# Side-chain replacements in a minibinder against a FixG domain protein

Our target was the FixG C-terminal immunoglobulin-like domain-containing protein from unclassified Chloroflexota.

Target sequence: MDPFSTEGSAGSWTVRWRITNESDRPIRLLAAQHPHSQFRTPETEIDREIAPGATADVALPVRFSESPGVVVENPFLILRFRENGDWRVLARVRVTAGKNGEPRAGDSVVQTMQKVGAAD

Starting minibinder: SSAEEEKQWTRDFVEAIEVFDKILKENGGDVKKVREKVLEYIAQNPLSKTTREDLLIFLMHAEQEAAQQ

Predicted complex (target, then binder):
């Protein structure tokens, strides 16, 4: 299942992530970015509450200009949100350049979650 | 400031993930070598706890994918 949909043209794409709040509390999205050099979104501020069980679509501009068939192994989304403190979700997905250079997400997304400011 | 600390954490994290990606690309058919290189990188670099934990999780997933092949 494709975690995001894509529109745009060579080098400048919009990817749309579907983010579901699976908890029983509201969360507030704060910021999102794809910091990977081959699949790049600058940090984008989001100010959006997602009710428990609800889904929000987050559209991000992505710079991606790889030749057809090229695979980027570990592009990831960093999503920062607030729910009793600040948290990050790190979601990685393999991306393959399609025939028109469009970024195509692989079938699985690996994600982890971490609390912002945790002691090292 | 915490905004500057967040940007520094992000830069450090991105660097670590790009190293992991390079290790996978160069050694992807040999998960024992991938594991060795990832653990060496972790030992040689002052990574945050969360970055270290994420790398180990990503390594574990890569090893699981290889075992299914």

All structures and binding effects here were predicted by a model, and experiments might tell a different story.

## 1. L24Q

We began with L24 on the binder's first helix, whose contacts were unknown because the starting design could not be placed reliably on the target. Introducing L24Q was predicted to raise binding, and this variant became the incumbent, the design on which further replacements were made. Q24 hydrogen-bonded to target N74. An amide can pair with asparagine as leucine cannot, which probably helped settle the helix.

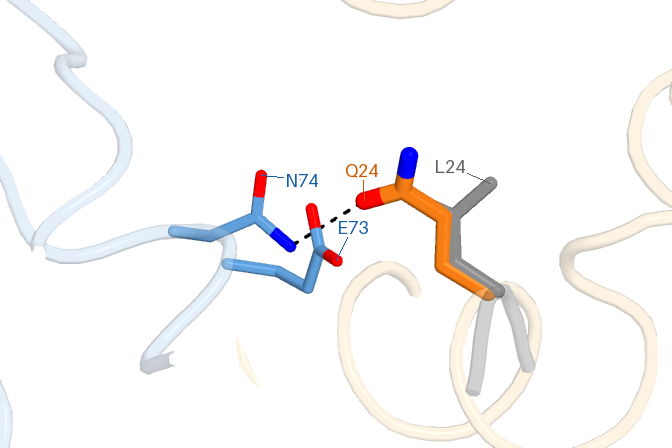
L24Q, with the old side chain in gray, the new one in orange, and target E73 and N74 in blue. Each close-up shows one of several predicted models, with close polar atoms joined by dashes; a bond that most other predictions lack is treated as absent in the text.

## 2. E65Y

On the binder's third helix, E65 formed salt bridges with target R92 and R94. The E65Y variant, modelled in complex with the target, seemed about equal as a binder, so the incumbent stayed. The tyrosine hydrogen-bonded to R94 and lay against R94 and S108, while binder D54 lost its hydrogen bond to target Q114. The new contacts may have roughly repaid the lost ones.

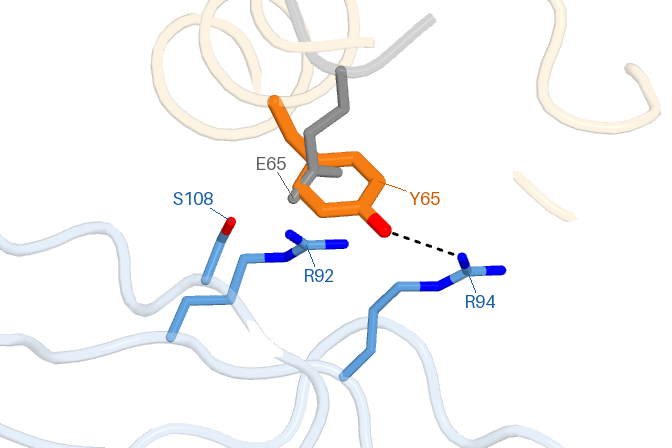
E65Y beside target R92, R94 and S108.

## 3. F13L

Back on the first helix, F13 rested against target F76 and L90. With F13L, the binder was predicted to grip the target less well, and we kept phenylalanine. The leucine met target I78 instead, and the pose shifted. Binder F58 picked up target F76 and L90, binder W9 traded L90 for V116, and binder E6 lost its salt bridge to target R88. The aromatic ring apparently filled this hydrophobic patch in a way the smaller leucine could not.

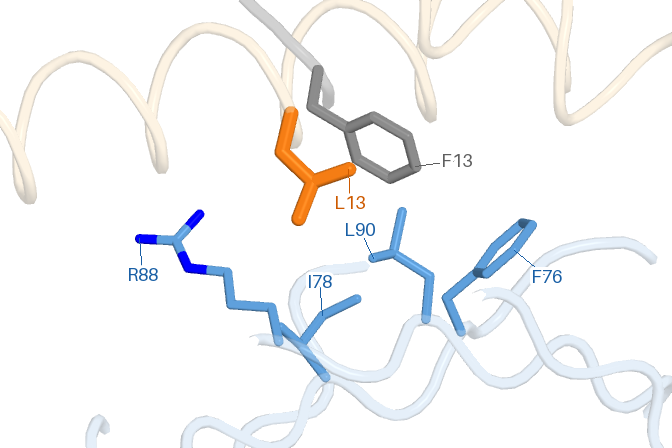
F13L with target F76, I78, R88 and L90.

## 4. F58S

Another phenylalanine, F58 on the third helix, leaned on target R92 and V110. Given F58S, the variant was expected to fall short of the incumbent in binding, and it was dropped. The serine found no lasting partner. Although binder F13 gained target I78, binder W9 and D54 lost contacts with target Q114, and binder E65 lost its salt bridge to R92. Serine was probably too small and polar to support this part of the interface.

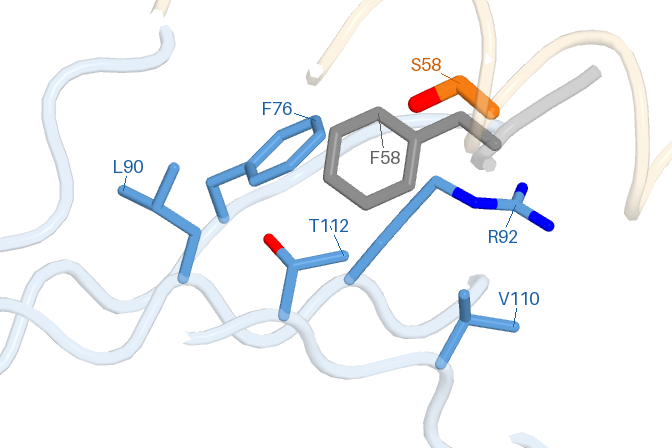
F58S with target F76, L90, R92, V110 and T112.

## 5. D21Q

Next we looked at D21Q, which replaced a first-helix aspartate hydrogen-bonded to target N74. The predicted call was a large reduction in binding, so D21 stayed. The variant had no dependable pose from which to read new contacts. Glutamine can form hydrogen bonds too, so the aspartate's shorter reach, its charge, or both may have mattered.

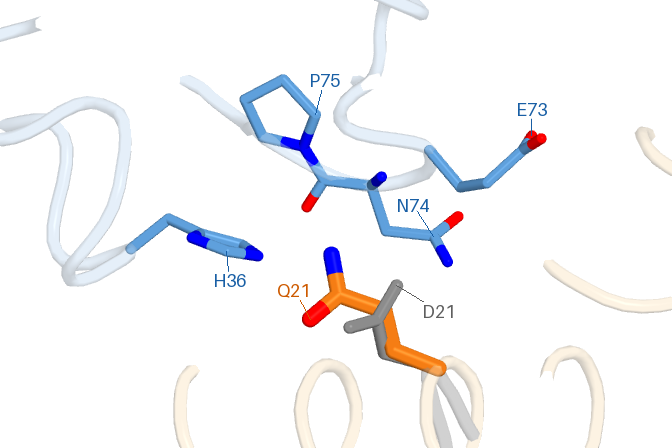
D21Q, with the variant laid onto the earlier design's pose, near target H36, E73, N74 and P75.

## 6. I57V

I57, on the third helix, sat against target T112. Introducing I57V was predicted to leave binding essentially intact, and the incumbent stood. Valine reached the same threonine, suggesting that this contact did not need isoleucine's extra carbon.

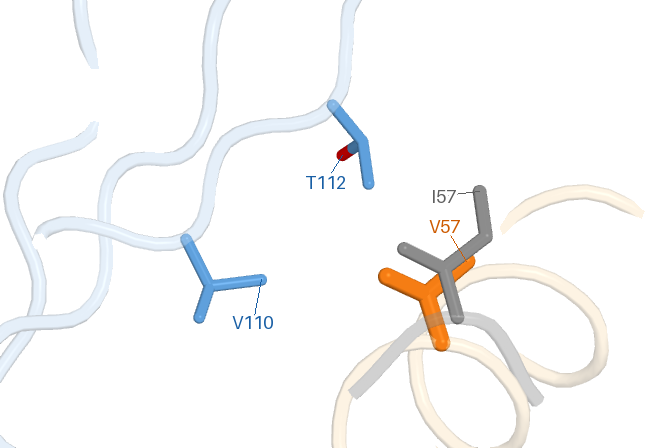
I57V next to target V110 and T112.

## 7. K49Q

Earlier in that helix, K49 lay against target D120. Modelled in complex with the target, the K49Q variant seemed no different as a binder, and it was not carried forward. The glutamine made no persistent contact. Lysine near aspartate can look valuable, but this pair was not modelled as a salt bridge and seemingly contributed little.

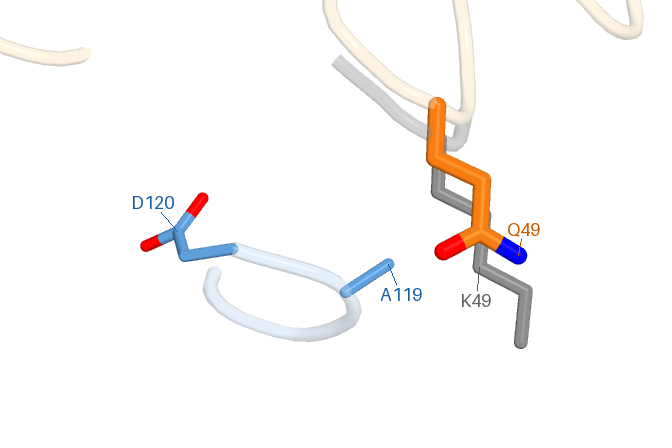
K49Q near target A119 and D120.

## 8. Q24E and F58I

Here two binder residues changed together: Q24, hydrogen-bonded to target N74, and F58, in contact with target R92 and V110. With Q24E and F58I, the binder's computed grip was about the same, and neither replacement was kept.

E24 preserved the bond to N74 but brought its negative charge close to target E73. I58 settled against target F76, binder F13 gained target I78, and binder E65 lost its salt bridge to R92. Set beside the serine result, this hinted that position 58 needed hydrophobic bulk more than a ring, though the paired replacements could have offset each other.

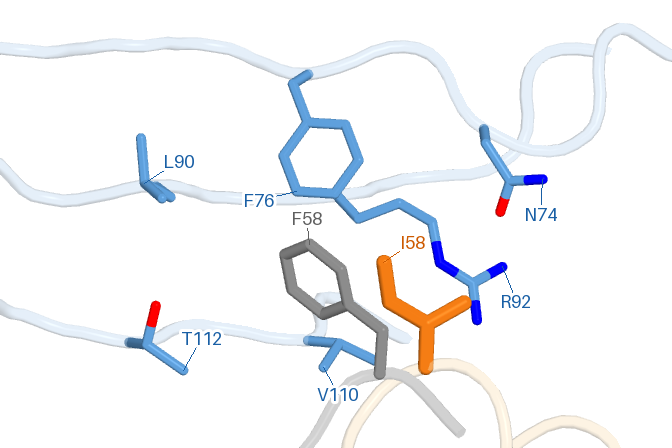
F58I with target N74, F76, L90, R92, V110 and T112.

## 9. D54L and A62L

On the third helix, D54 hydrogen-bonded to target T112 and Q114, while A62 had no regular partner. Given D54L and A62L, the variant was expected to surpass the incumbent in binding by a wide margin, and it took over with both leucines.

Yet L54 only grazed target L90, and L62 only grazed target R92. The pose shifted: binder W9 gained target I78 and now hydrogen-bonded to Q114, while binder E6 came near the like-charged target E43. The leucines' own contacts hardly explained the gain. Perhaps removing an aspartate spared the cost of partly burying a charge, or the leucines steadied the helix in a better position. Neither replacement could be credited alone.

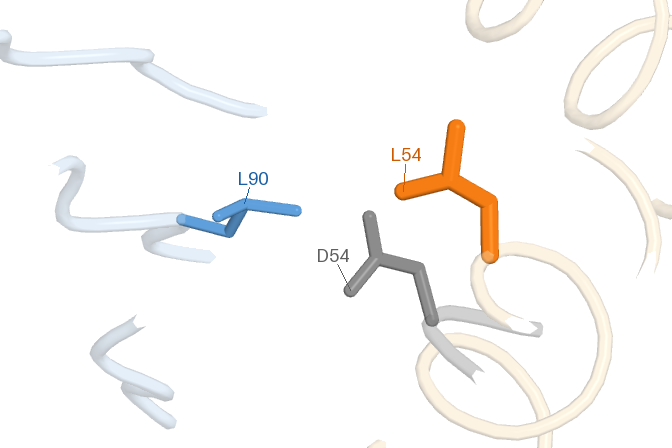
D54L near target L90, with the old binder laid onto the new pose.

## 10. E6Y and F20D

We then looked at E6Y with F20D, both on the first helix. E6 had formed salt bridges with target R80 and R88, and F20 had rested on target N74. The prediction was sharply reduced binding, and the pair was discarded.

Y6 hydrogen-bonded to target Q33 and E43 but could not replace the salt bridges. D20 hydrogen-bonded to N74, while binder D21 lost its own bond to that residue and binder W9 lost its bond to target Q114. Either the missing charge pairing or competition for N74 might have been responsible.

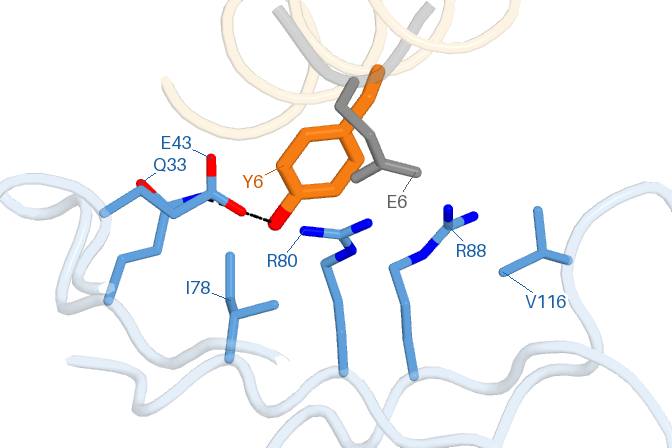
E6Y among target Q33, E43, I78, R80, R88 and V116.

## 11. V14S

V14, on the first helix, only brushed target P35. Introducing V14S was predicted to leave binding much as it was, so valine remained. Serine brushed the same proline, and so marginal a contact probably made few demands on chemistry.

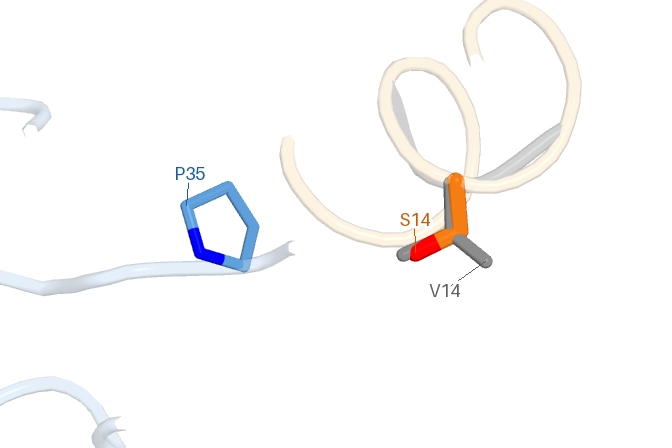
V14S beside target P35.

## 12. Q44K

Q44 sat on the binder's second helix with no stable contact to the target. The Q44K variant appeared to bind about as well in the modelled complex, and the incumbent held. Lysine found no partner either, as suited a position away from the interface. Elsewhere, packing against target T112 passed from binder I57 to H61.

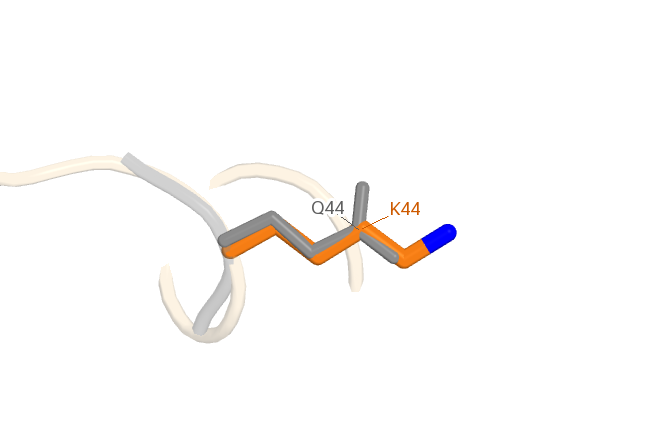
Q44K, with no target residue close enough to be drawn.

## 13. F13V and E65F

By now binder F13 nestled among target P35, F76 and I78, and binder E65 still paired with target R92 and R94. With F13V and E65F, the binder was predicted to grip far worse, and we kept neither.

V13 retained P35 and I78 but missed F76. F65 lay along target R94, S108 and V110 without the salt bridges, and binder H61 lost contact with R92. Recall that leucine at 13 had lowered predicted binding, whereas tyrosine at 65 had been tolerated. That made F13V the likelier cause, although this variant did not isolate it.

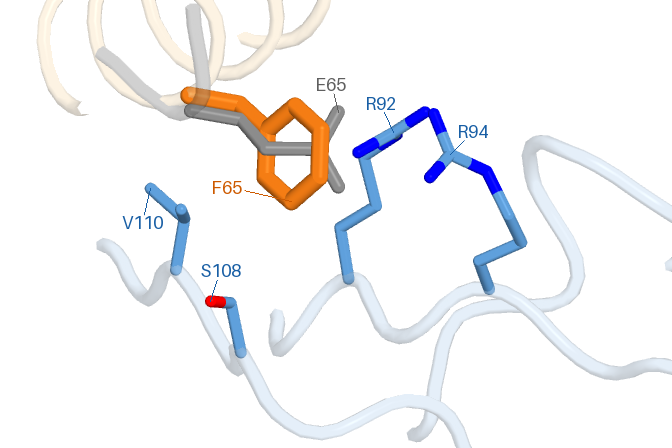
E65F with target R92, R94, S108 and V110.

## 14. I17L

On the first helix, I17 touched target H36, N74 and F76. Given I17L, the variant was expected roughly to equal the incumbent in binding, and it was set aside. Leucine held on to H36 and F76 but not N74, and binder T10 lost its hydrogen bond to target Q33. A hydrophobic side chain of the same size apparently served, despite its different branching.

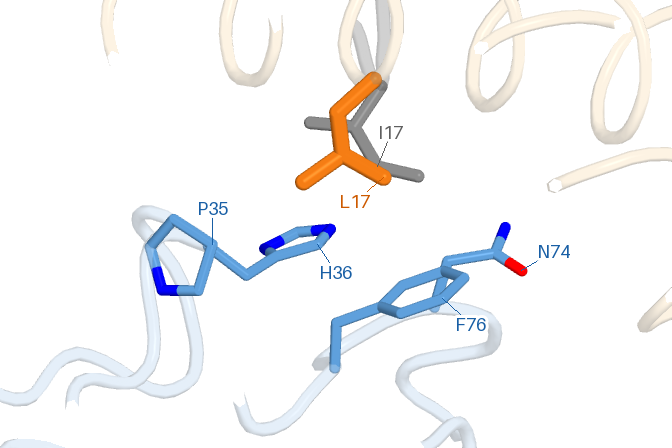
I17L with target P35, H36, N74 and F76.

## 15. F20H

We looked again at binder F20, which lay against target N74, this time with F20H alone. The predicted call was enhanced binding, and this variant became the incumbent. H20 made only glancing contact with N74, and binder H61 lost a hydrogen bond to the backbone of target V110, so the contacts did not explain the gain. Possibly a smaller, more polar ring suited this polar edge without displacing binder D21 from N74, as aspartate may have done.

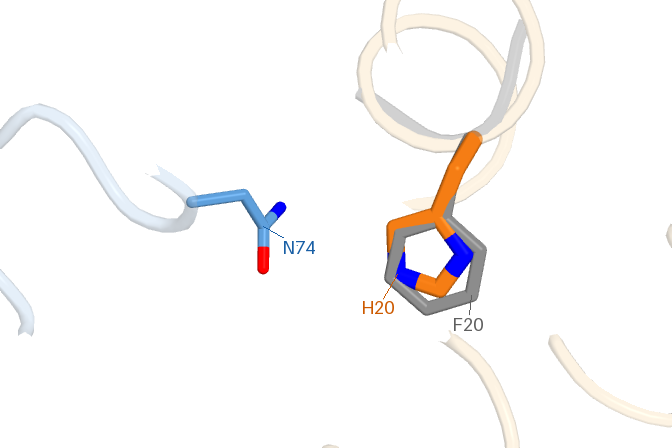
F20H beside target N74.

## 16. S1D

S1, in the loop at the binder's N-terminus, lightly touched target V116 and D120. Introducing S1D was predicted to lower binding, so serine stayed. The aspartate had no sustained contact with the target. Repulsion from D120 was a plausible reason, but contacts this faint could not establish it.

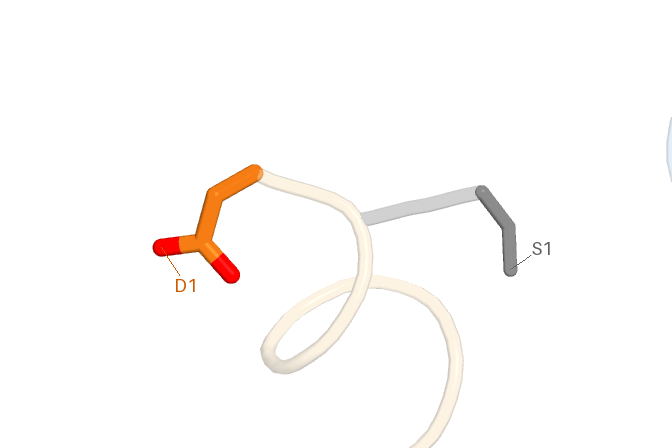
S1D, with the old binder laid onto the new pose and no target residue near enough to be drawn.

## 17. L54E and H61W

On the third helix, L54 skimmed target L90, while H61 fitted against target F76, R92, V110 and Q111 and hydrogen-bonded to T112. The variant with L54E and H61W, modelled in complex with the target, seemed a far weaker binder and was not kept.

E54 hydrogen-bonded to target Q114. W61 had the histidine's neighbors but lacked its bond to T112. On the first helix, E6 lost packing against target R80, and T10 lost its bond to target Q33. The bulky tryptophan may have disturbed the fit, or returning an acid to position 54 may have been costly; we could not separate the two.

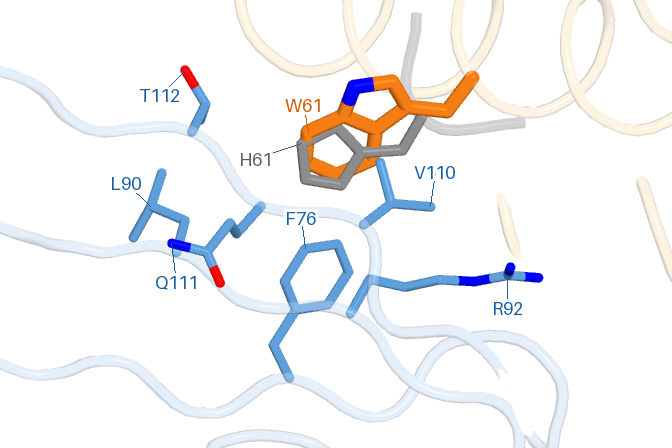
H61W among target F76, L90, R92, V110, Q111 and T112.

## What the predictions favored

The best design overall was variant 15, carrying L24Q, D54L, A62L and F20H. It was predicted to bind far better than the starting design, with a confidently modelled interface.

Final sequence: SSAEEEKQWTRDFVEAIEVHDKIQKENGGDVKKVREKVLEYIAQNPLSKTTRELLLIFLMHLEQEAAQQ

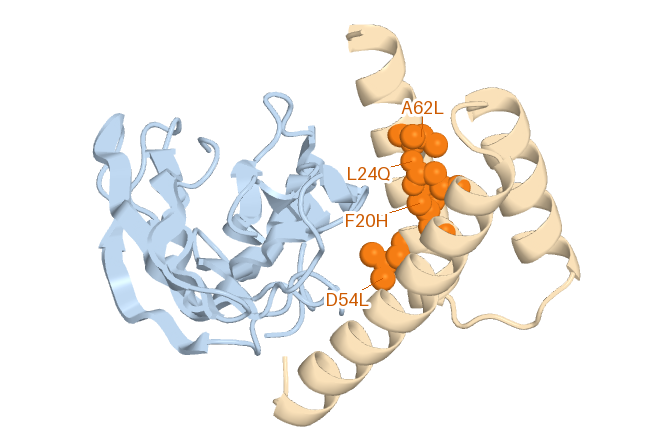
The whole final complex, with the target in pale blue, the binder in pale orange, and side chains that differ from the start as orange spheres.

The predictions favored a binder that laid its first and third helices across the target's strands. On the first helix, they favored aromatic bulk at the center, with F13 against target P35, F76 and I78, and W9 against target I78, R88 and L90. Position 17 accepted either isoleucine or leucine. Polar residues flanked this core: acidic E6 paired with target R80 and R88, T10 bonded to target Q33, D21 to target H36 and N74, and Q24 to N74.

On the third helix, the favored design set hydrophobic F58 against target F76, and I57 and M60 against target T112. H61 combined broad packing with a hydrogen bond to T112. E65 paired with target R92 and R94, though tyrosine did about as well. Leucines at 54 and 62 were favored as a pair, as was histidine at 20 on the first helix, despite their scant contact. Some residues, including W9, T10 and M60, were never replaced, so their roles rested on modelled contacts alone.

The predictions argued against shrinking binder F13, putting serine at 58, exchanging D21 for glutamine, or starting the chain with aspartate. With less certainty, because the replacements came in pairs, they also argued against removing the acid at 6, placing one at 20 or 54, or enlarging H61 to tryptophan.